# Redesigning an antibody against a MazG domain protein

The target is a MazG nucleotide pyrophosphohydrolase domain protein: MNNCEVYKLAMEKYGESHQMTVAVEELSELQKEVCKYQRGENSKQEMAEEIADVEIMLEQMKQHFGFGSLVELYKQGKVNRLKERMEL

The starting antibody Fv, with its heavy (HC) and light (LC) chains each numbered sequentially: VH: EVQLVESGGGVVQPGGSLRLSCAASGFTLSVYVMHWVRQAPGKGLEWVSVIFPIHGDTYYADSVKGRFSISRDDSKNSLYLQMNSLRTEDTALYYCAKMTVEDSEEETGPIYYMDVWGQGTTVTVSS VL: QSVLTQPPSASGTPGQRVTISCSGSSSNIGSFSVNWYQQLPGTAPKLLIYSNNKRPSGVPDRFSGSKSGTSASLAISGLQSEDEADYYCAAYDLARNNVFGGGTKLTVL

Predicted starting complex, target first:
């Protein structure tokens, strides 16, 4: 069973509202780890774990709402704008 | 000079396969959103597929989903369209196109446009 | 049948103003910018208008675009014989990715 099928089943089992709440929770955990890093209390491994949790939830939302291509289009524009600001 | 050149078109029977190529010169293909767009004889333009540069994500028109596959080879600065299970309605002139994408502080949504097109390669599917 | 609806043909005489309409929905033109492409006979499409009303370098200012609600319009003023071509509107669509209009064949009389 590939990740796409797993994400679809998770959304069906738990529902949109629940999965969006979990996404907010994972974002909060990532914020906590970033703050710890800034205080010198870092574990890069712990930050990486929270990044992975956030990415999984974002993929579930993109797949559920059908926004994958639109998100990629926005990302391309924003990266190009970043390049311009950095004169790259 | 910025250029796209398609090749690999030909005549094939229904159920057959073809692989189209699109060679880019004057720019690095892998940093742009790249499309295939087709035009049946005497008809309008129809979007076929896109590949995005950041993660290589691909998307397809419903009419070709599951049968066509877009890919690229960065070392050859080339875009590809693998076409399987071809049907007579796939008969068309196939273009590759480079899309420029911009972000605006002033406008809602992305700015996107296909600013470089090849001249196309003809695919004919007939029994 | 194309997602975006254009008249199949339009005509005018040299010097006149012609408009070509493009009708869509909230899932495309209503949410995203409209581009216009010109296809001269026997050639590849060429970008004419992007972001509803912007002209790329080299496109004369007699070409203009506009968008209102779920509809867009291409206007050509001072019509010239070399404007005889097929014209396509295009936009992103939430369900279908990129979509094109069916095209309008412009004849200069």
């Amino acid at each position: 069973m590939n990740n796409c099928e797993v994400y679809k089943l998770a959304m069906e089992k738990y529902g949109e509202s629940h999965q969006m709440t979990v996404a907010v929770e994972e974002l909060s955990e990532l914020q906590k780890e970033v703050c710890k890093y800034q205080r010198g209390e870092n574990s890069k491994q712990e930050m990486a774990e929270e990044i992975a949790d956030v990415e999984i939830m974002l993929e579930q939302m993109k797949q559920h709402f059908g926004f994958g291509s639109l998100v990629e289009l926005y990302k391309q524009g924003k990266v190009n704008r970043l390049k311009e600001r950095m004169e790259l | 000079e910025v250029q796209l050149v398609e090749s690999g078109g030909g005549v094939v029977q229904p159920g057959g396969s073809l692989r189209l190529s699109c060679a880019a010169s004057g720019f690095t293909l892998s940093v742009y959103v790249m499309h295939w767009v087709r035009q049946a004889p005497g008809k309008g333009l129809e979007w076929v597929s896109v590949i995005f540069p950041i993660h290589g994500d691909t998307y397809y028109a419903d009419s070709v989903k599951g049968r066509f596959s877009i890919s690229r080879d960065d070392s050859k600065n080339s875009l590809y369209l693998q076409m399987n299970s071809l049907r007579t309605e796939d008969t068309a002139l196939y273009y590759c196109a480079k899309m420029t994408v911009e972000d605006s502080e002033e406008e809602t949504g992305p700015i996107y446009y296909m600013d470089v097109w090849g001249q196309g390669t003809t695919v004919t599917v007939s029994s | 049948q194309s997602v975006l609806t254009q008249p199949p043909s339009a005509s005018g005489t040299p010097g006149q103003r012609v408009t070509i309409s493009c009708s869509g929905s909230s899932s495309n033109i209503g949410s995203f910018s409209v581009n216009w492409y010109q296809q001269l006979p026997g050639t590849a499409p060429k970008l004419l208008i992007y972001s509803n009303n912007k002209r790329p370098s080299g496109v004369p200012d007699r070409f203009s675009g506009s968008k209102s609600g779920t509809s867009a319009s291409l206007a050509i003023s001072g019509l010239q014989s070399e404007d005889e071509a097929d014209y396509y509107c295009a936009a992103y669509d939430l369900a279908r990715n990129n979509v094109f209009g069916g095209g309008t064949k412009l004849t200069v009389l």

Every structure and binding outcome here is a computational prediction, and none comes from an experiment.

## Trial 1

HC D57N + HC T108D + LC N98W is expected to help, and the variant becomes the incumbent, the best design so far and the base for further replacements. HC Asp57 sits close to the target's Glu72, pairing like charges, whereas neutral asparagine forms a hydrogen bond with it. LC Trp98 reaches the target's Leu73 from a position that had no stable contact. HC 108 stays off the target. Relieved repulsion and added hydrophobic packing are both plausible causes, but their shares cannot be separated.

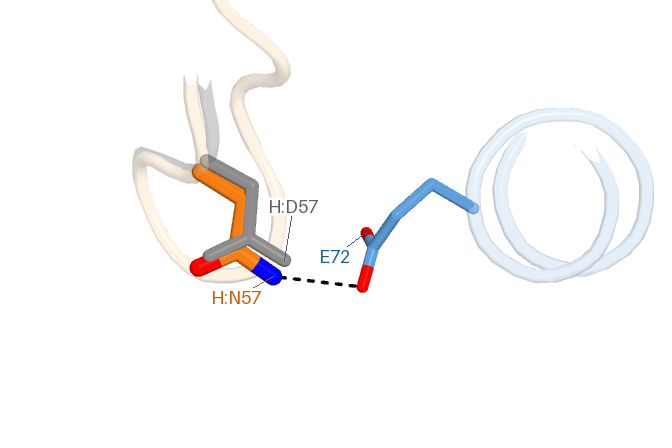
HC D57N beside target Glu72, with the old side chain in gray, the new one in orange and the target in blue. Dashes in these pictures mark polar contacts in a single prediction; the text follows the consensus of the predictions, so the two can differ.

## Trial 2

HC F52R + HC I54L + HC D103N is expected to hurt badly. The variant cannot be placed reliably on the target, so only the old contacts offer clues. HC Phe52 lies against target Glu72 and Leu73, HC Ile54 meets Lys75, Gln76 and Val79, and HC Asp103 forms a salt bridge with Lys78. Putting a charge beside the leucine while neutralizing the lysine's partner may be too disruptive.

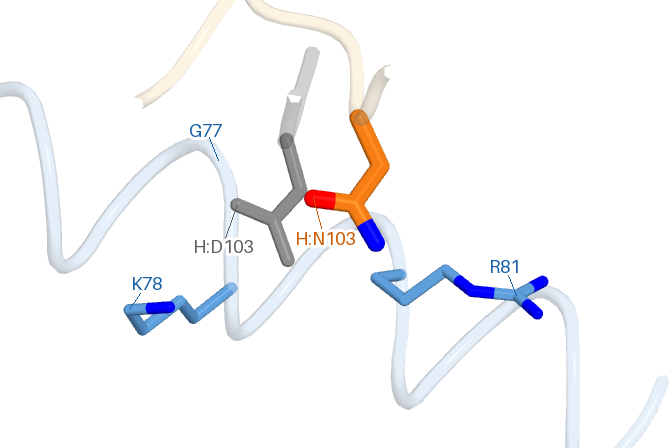
HC D103N, laid onto the incumbent's pose, with target Gly77, Lys78 and Arg81.

## Trial 3

Together, HC I54D + HC P110G + LC Y92E are expected to hurt a great deal. HC Asp54 loses the isoleucine's contacts, and HC Gly110 gives up the proline's packing against target Leu73 and Tyr74. LC Tyr92 hydrogen-bonds to target Ser69 and the Leu70 backbone while covering Leu70 and Leu73; glutamate only grazes those leucines. The likely problem is the removal of nonpolar surface from several parts of the interface.

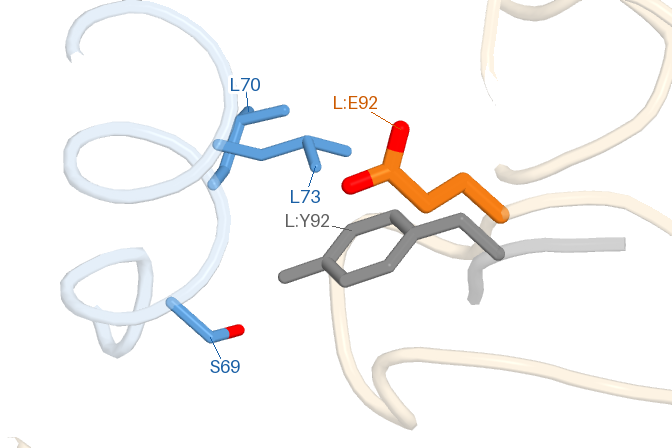
LC Y92E with target Ser69, Leu70 and Leu73.

## Trial 4

The combination HC F52N + HC Y59P + HC P110A is expected to hurt severely, and it yields no trustworthy model of the complex. In the incumbent, HC Tyr59 hydrogen-bonds to the target's Gly68 backbone and rests against Gly68, Ser69 and Glu72. Proline cannot donate that bond and may distort the antibody's backbone. The other replacements leave less nonpolar surface for target Leu73.

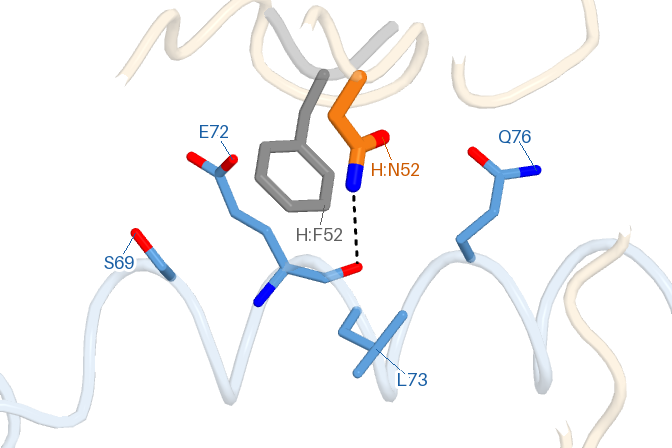
HC F52N with target Ser69, Glu72, Leu73 and Gln76.

## Trial 5

With HC M99I + LC Y92E + LC N97Q, the change is expected to hurt greatly. No dependable binding geometry emerges. HC Met99 only brushes target Leu73 in the incumbent, but LC Tyr92 and LC Asn97 both hydrogen-bond to target Ser69. Removing the ring and lengthening the amide could upset a site that depends on precise reach.

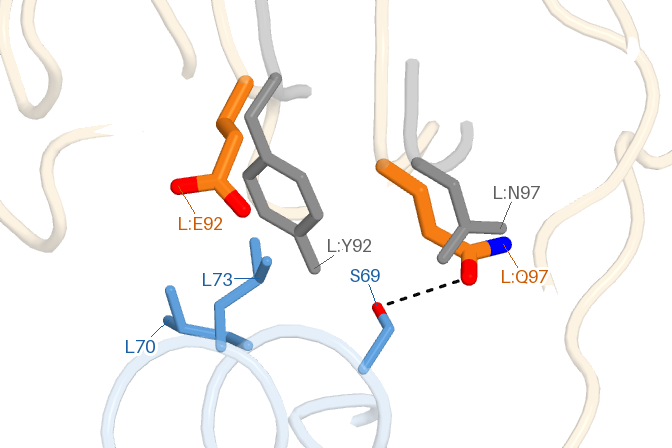
LC Y92E + LC N97Q with target Ser69, Leu70 and Leu73.

## Trial 6

HC F52L + LC F32W + LC Y92N is expected to hurt sharply, leaving the antibody's placement uncertain. The original residues are all aromatics that contact the target's leucines: HC Phe52 meets Leu73, LC Phe32 meets Leu70, and LC Tyr92 meets both. Shrinking two side chains and enlarging the other probably spoils that fit.

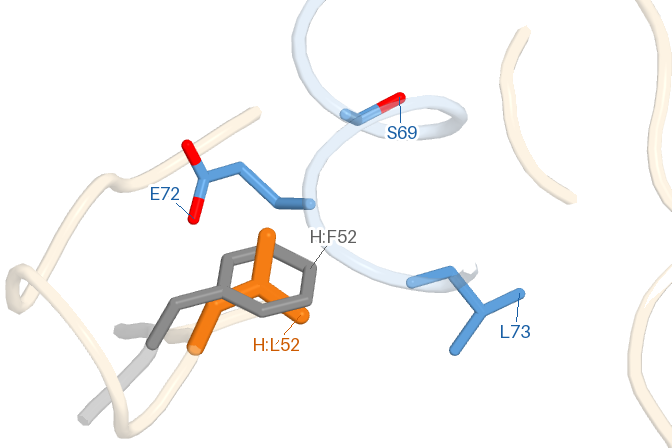
HC F52L with target Ser69, Glu72 and Leu73.

## Trial 7

The replacements HC H55R + HC P110E + LC L94I are expected to hurt. LC Ile94 gains packing against target Phe67 and Leu70, where leucine made only glancing contact with the target. However, HC Glu110 hardly reaches target Tyr74, and both it and LC Tyr92 lose Leu73. HC Arg55 drops a faint contact with target Lys75. The losses around Leu73 seem to outweigh any gain.

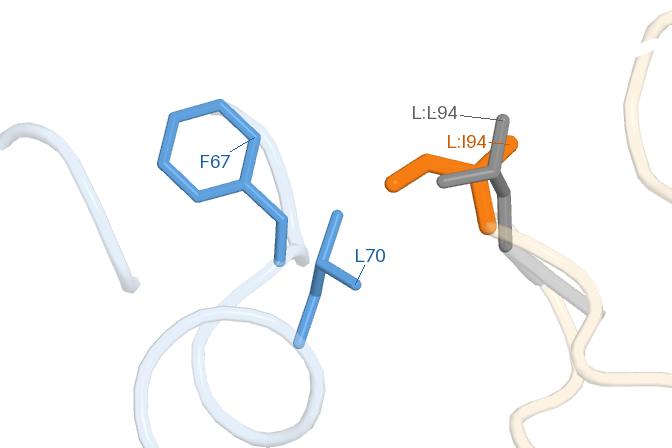
LC L94I with target Phe67 and Leu70.

## Trial 8

Making HC F52L + LC F32M + LC L94Y is expected to hurt. LC Met32 preserves contact with target Leu70, and LC Tyr94 joins it there. HC Leu52, though, keeps target Glu72 without reaching Leu73. HC Val33 loses target Gln76, and HC Tyr59 trades its hold on Gly68 for hydrogen bonds to Glu72 and the Ser69 backbone. This rearrangement suggests that the HC Phe52 ring helps seat the heavy chain.

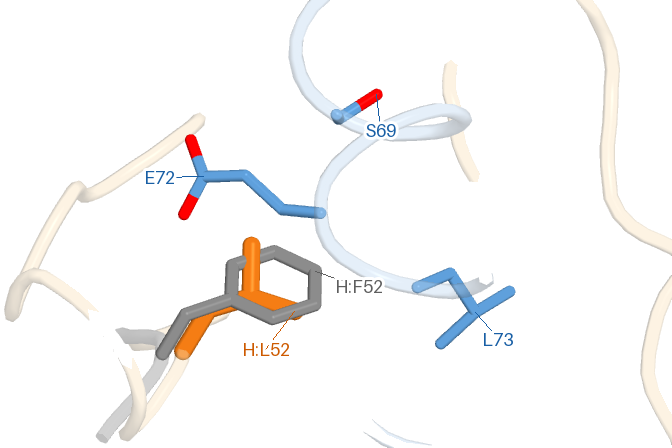
HC F52L beside the target's Ser69, Glu72 and Leu73.

## Trial 9

HC F52L + HC I54G + LC F32A is expected to hurt substantially. HC Leu52 again misses target Leu73, and HC Val33 and HC Tyr59 again lose Gln76 and Gly68, respectively. This time HC Gly54 and LC Ala32 also fall out of contact. Stripping these hydrophobic side chains plausibly explains the larger penalty than in trial 8, despite a new contact between HC Pro110 and target Leu70.

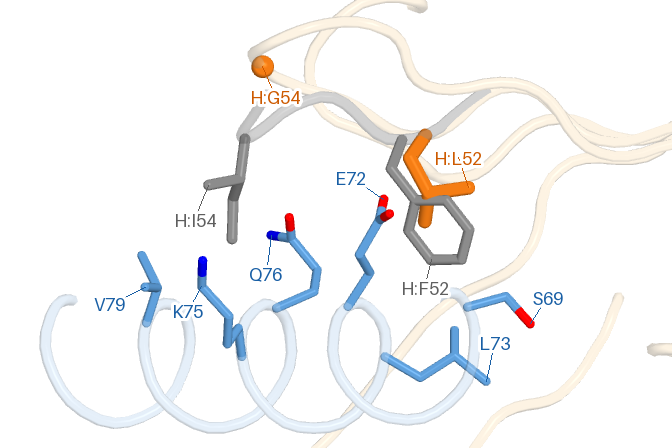
HC F52L + HC I54G with target Ser69, Glu72, Leu73, Lys75, Gln76 and Val79.

## Trial 10

As a set, HC L29D + HC D103E + HC P110N is expected to hurt. HC Glu103 retains the aspartate's packing and its salt bridge to target Lys78, while HC Asp29 gains only a marginal contact with target Lys83. The clearer suspect is HC Asn110, which merely skims target Leu73 and Tyr74. LC Tyr92 also loses its contact with Leu73.

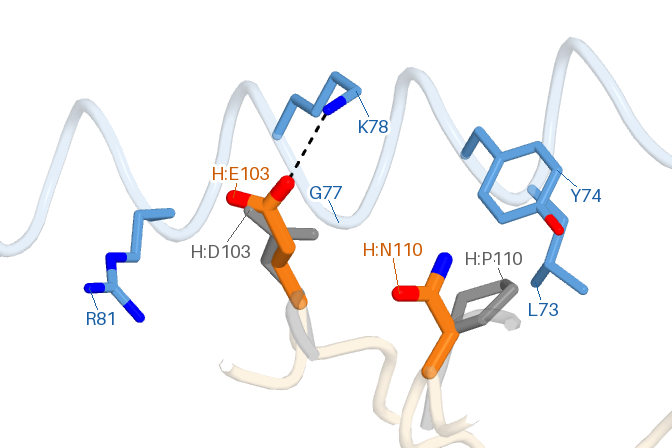
HC D103E + HC P110N with target Leu73, Tyr74, Gly77, Lys78 and Arg81.

## Trial 11

HC D103E + HC P110N + HC I111P is expected to hurt heavily. HC Glu103 and HC Asn110 behave much as in trial 10, and HC 111 has no stable target contact before or after. The contacts do not explain the larger penalty, although the new proline might restrict the shape of CDR-H3.

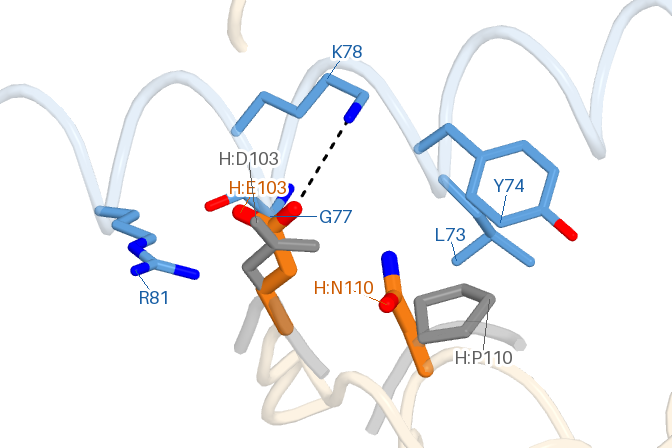
HC D103E + HC P110N beside the target's Leu73, Tyr74, Gly77, Lys78 and Arg81.

## Trial 12

Introducing HC I54V + HC N57D + LC Y92L is expected to hurt. The shorter HC Val54 loses target Lys75, Gln76 and Val79, and HC Asp57 restores the like charge beside Glu72. LC Leu92 still covers the target's leucines but lacks tyrosine's hydrogen bonds. HC Val33 and HC Tyr59 also lose some packing, and any of these changes could contribute.

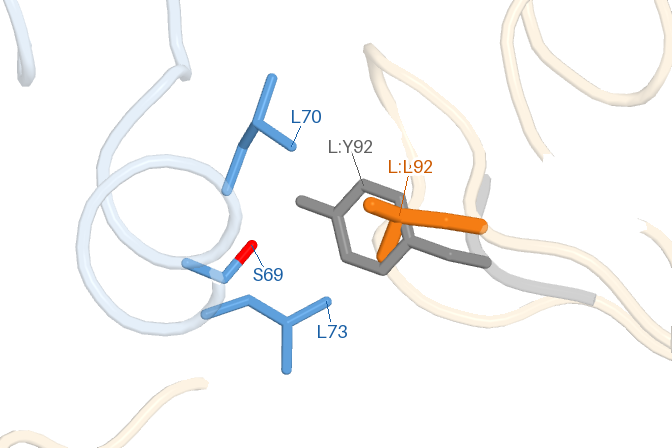
LC Y92L with target Ser69, Leu70 and Leu73.

## Trial 13

The combination HC Y112Q + LC L94I + LC A95P is expected to help, and it joins the trial 1 replacements in a new incumbent. HC Gln112 keeps the tyrosine's contact with target Leu73. LC Ile94 settles against target Phe67, and LC Pro95 meets Gly66, where alanine had no stable contact. The wider CDR-L3 footprint is a likely reason. LC L94I also appears in trial 7, so it does not guarantee a gain.

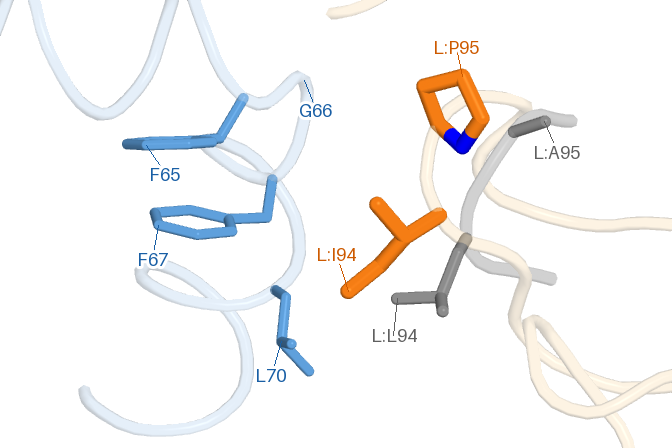
LC L94I + LC A95P with target Phe65, Gly66, Phe67 and Leu70.

## Trial 14

HC P110F + LC P95G + LC R96A is expected to hurt. HC Phe110 keeps target Leu73 and Tyr74 and adds Leu70, but LC Gly95 loses Gly66 and LC Ile94 slips off Phe67. The salt bridge from HC Asp103 to target Lys78 also disappears, as does HC Phe52's contact with Ser69. LC 96 stays off the target. A looser CDR-L3 or a CDR-H3 displaced by the bulky ring could be responsible.

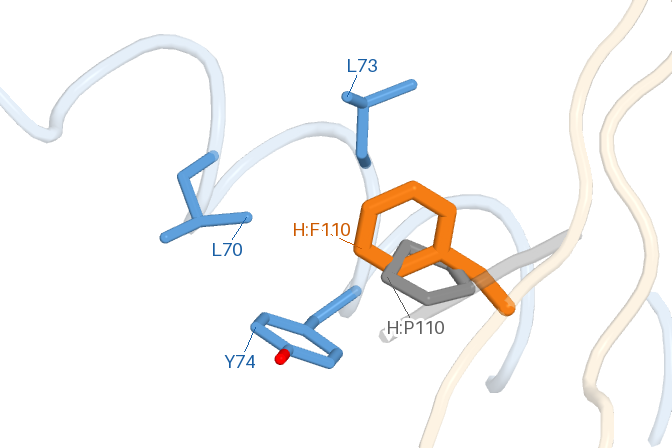
HC P110F with target Leu70, Leu73 and Tyr74.

## Trial 15

Taken together, HC P53G + HC N57Y + LC P95A are expected to hurt. HC Tyr57 still rests on target Glu72 but hydrogen-bonds to target Glu59 instead. HC Gly53 scarcely reaches target Gln76, and LC Ala95 loses Gly66. HC Tyr59 also leaves target Glu72, and HC Glu105 loses a salt bridge to Arg81. Removing the prolines may cost loop rigidity as well as packing.

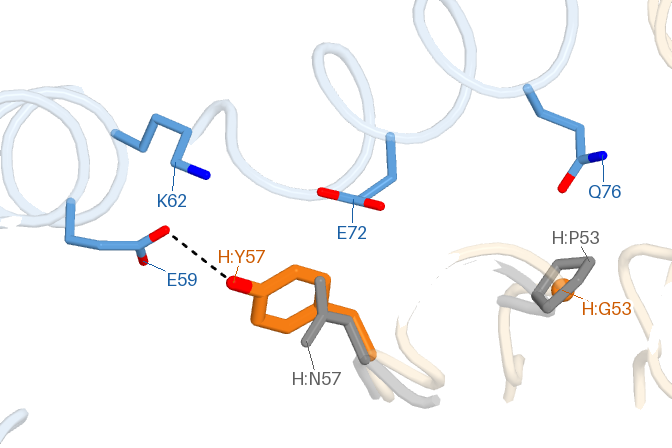
HC N57Y + HC P53G with target Glu59, Lys62, Glu72 and Gln76.

## The resulting design

The best design overall comes from trial 13 and carries HC D57N + HC T108D + HC Y112Q + LC L94I + LC A95P + LC N98W. It is predicted to bind better than the starting antibody, with moderate confidence in the modelled interface.

Its sequence: VH: EVQLVESGGGVVQPGGSLRLSCAASGFTLSVYVMHWVRQAPGKGLEWVSVIFPIHGNTYYADSVKGRFSISRDDSKNSLYLQMNSLRTEDTALYYCAKMTVEDSEEEDGPIQYMDVWGQGTTVTVSS VL: QSVLTQPPSASGTPGQRVTISCSGSSSNIGSFSVNWYQQLPGTAPKLLIYSNNKRPSGVPDRFSGSKSGTSASLAISGLQSEDEADYYCAAYDIPRNWVFGGGTKLTVL

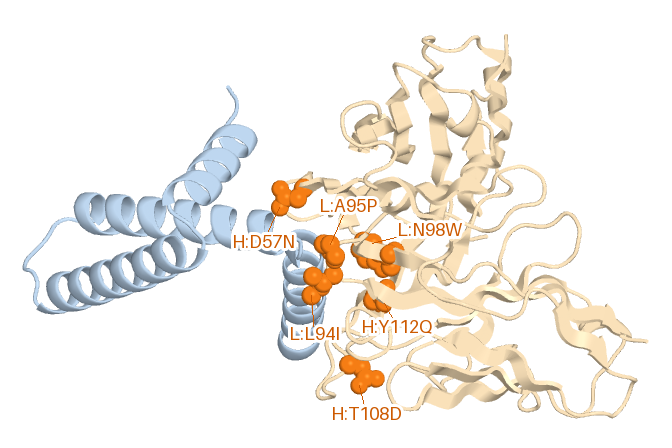
The final complex, with the target in pale blue, the antibody in pale orange and side chains that differ from the start as orange spheres.

## What this target wants from a binder

The predictions favor a snug, largely nonpolar cover over the target's helical Leu70, Leu73 and Tyr74. Aromatics at HC 52, LC 32, LC 92 and LC 98 supply much of it, along with compact HC Pro110. HC Pro53 and HC Ile54 extend the packing to target Gln76 and Val79, while LC Ile94 and LC Pro95 reach Phe67 and Gly66 at the other end.

Around that core, they favor matched polar partners: neutral HC Asn57 for target Glu72, acids at HC 103 and HC 105 for the Lys78 and Arg81 patch, and HC Tyr59 for the Gly68 backbone. LC Tyr92 and LC Asn97 provide hydrogen bonds to target Ser69.

Because replacements always come in groups, each preference is an inference. The predictions argue against placing an acid beside target Glu72, shrinking HC Phe52 or HC Ile54, replacing LC Tyr92, or removing the prolines that touch the target. In these models, a new contact is of little value when it comes at the cost of the packing and polar pairings already in place.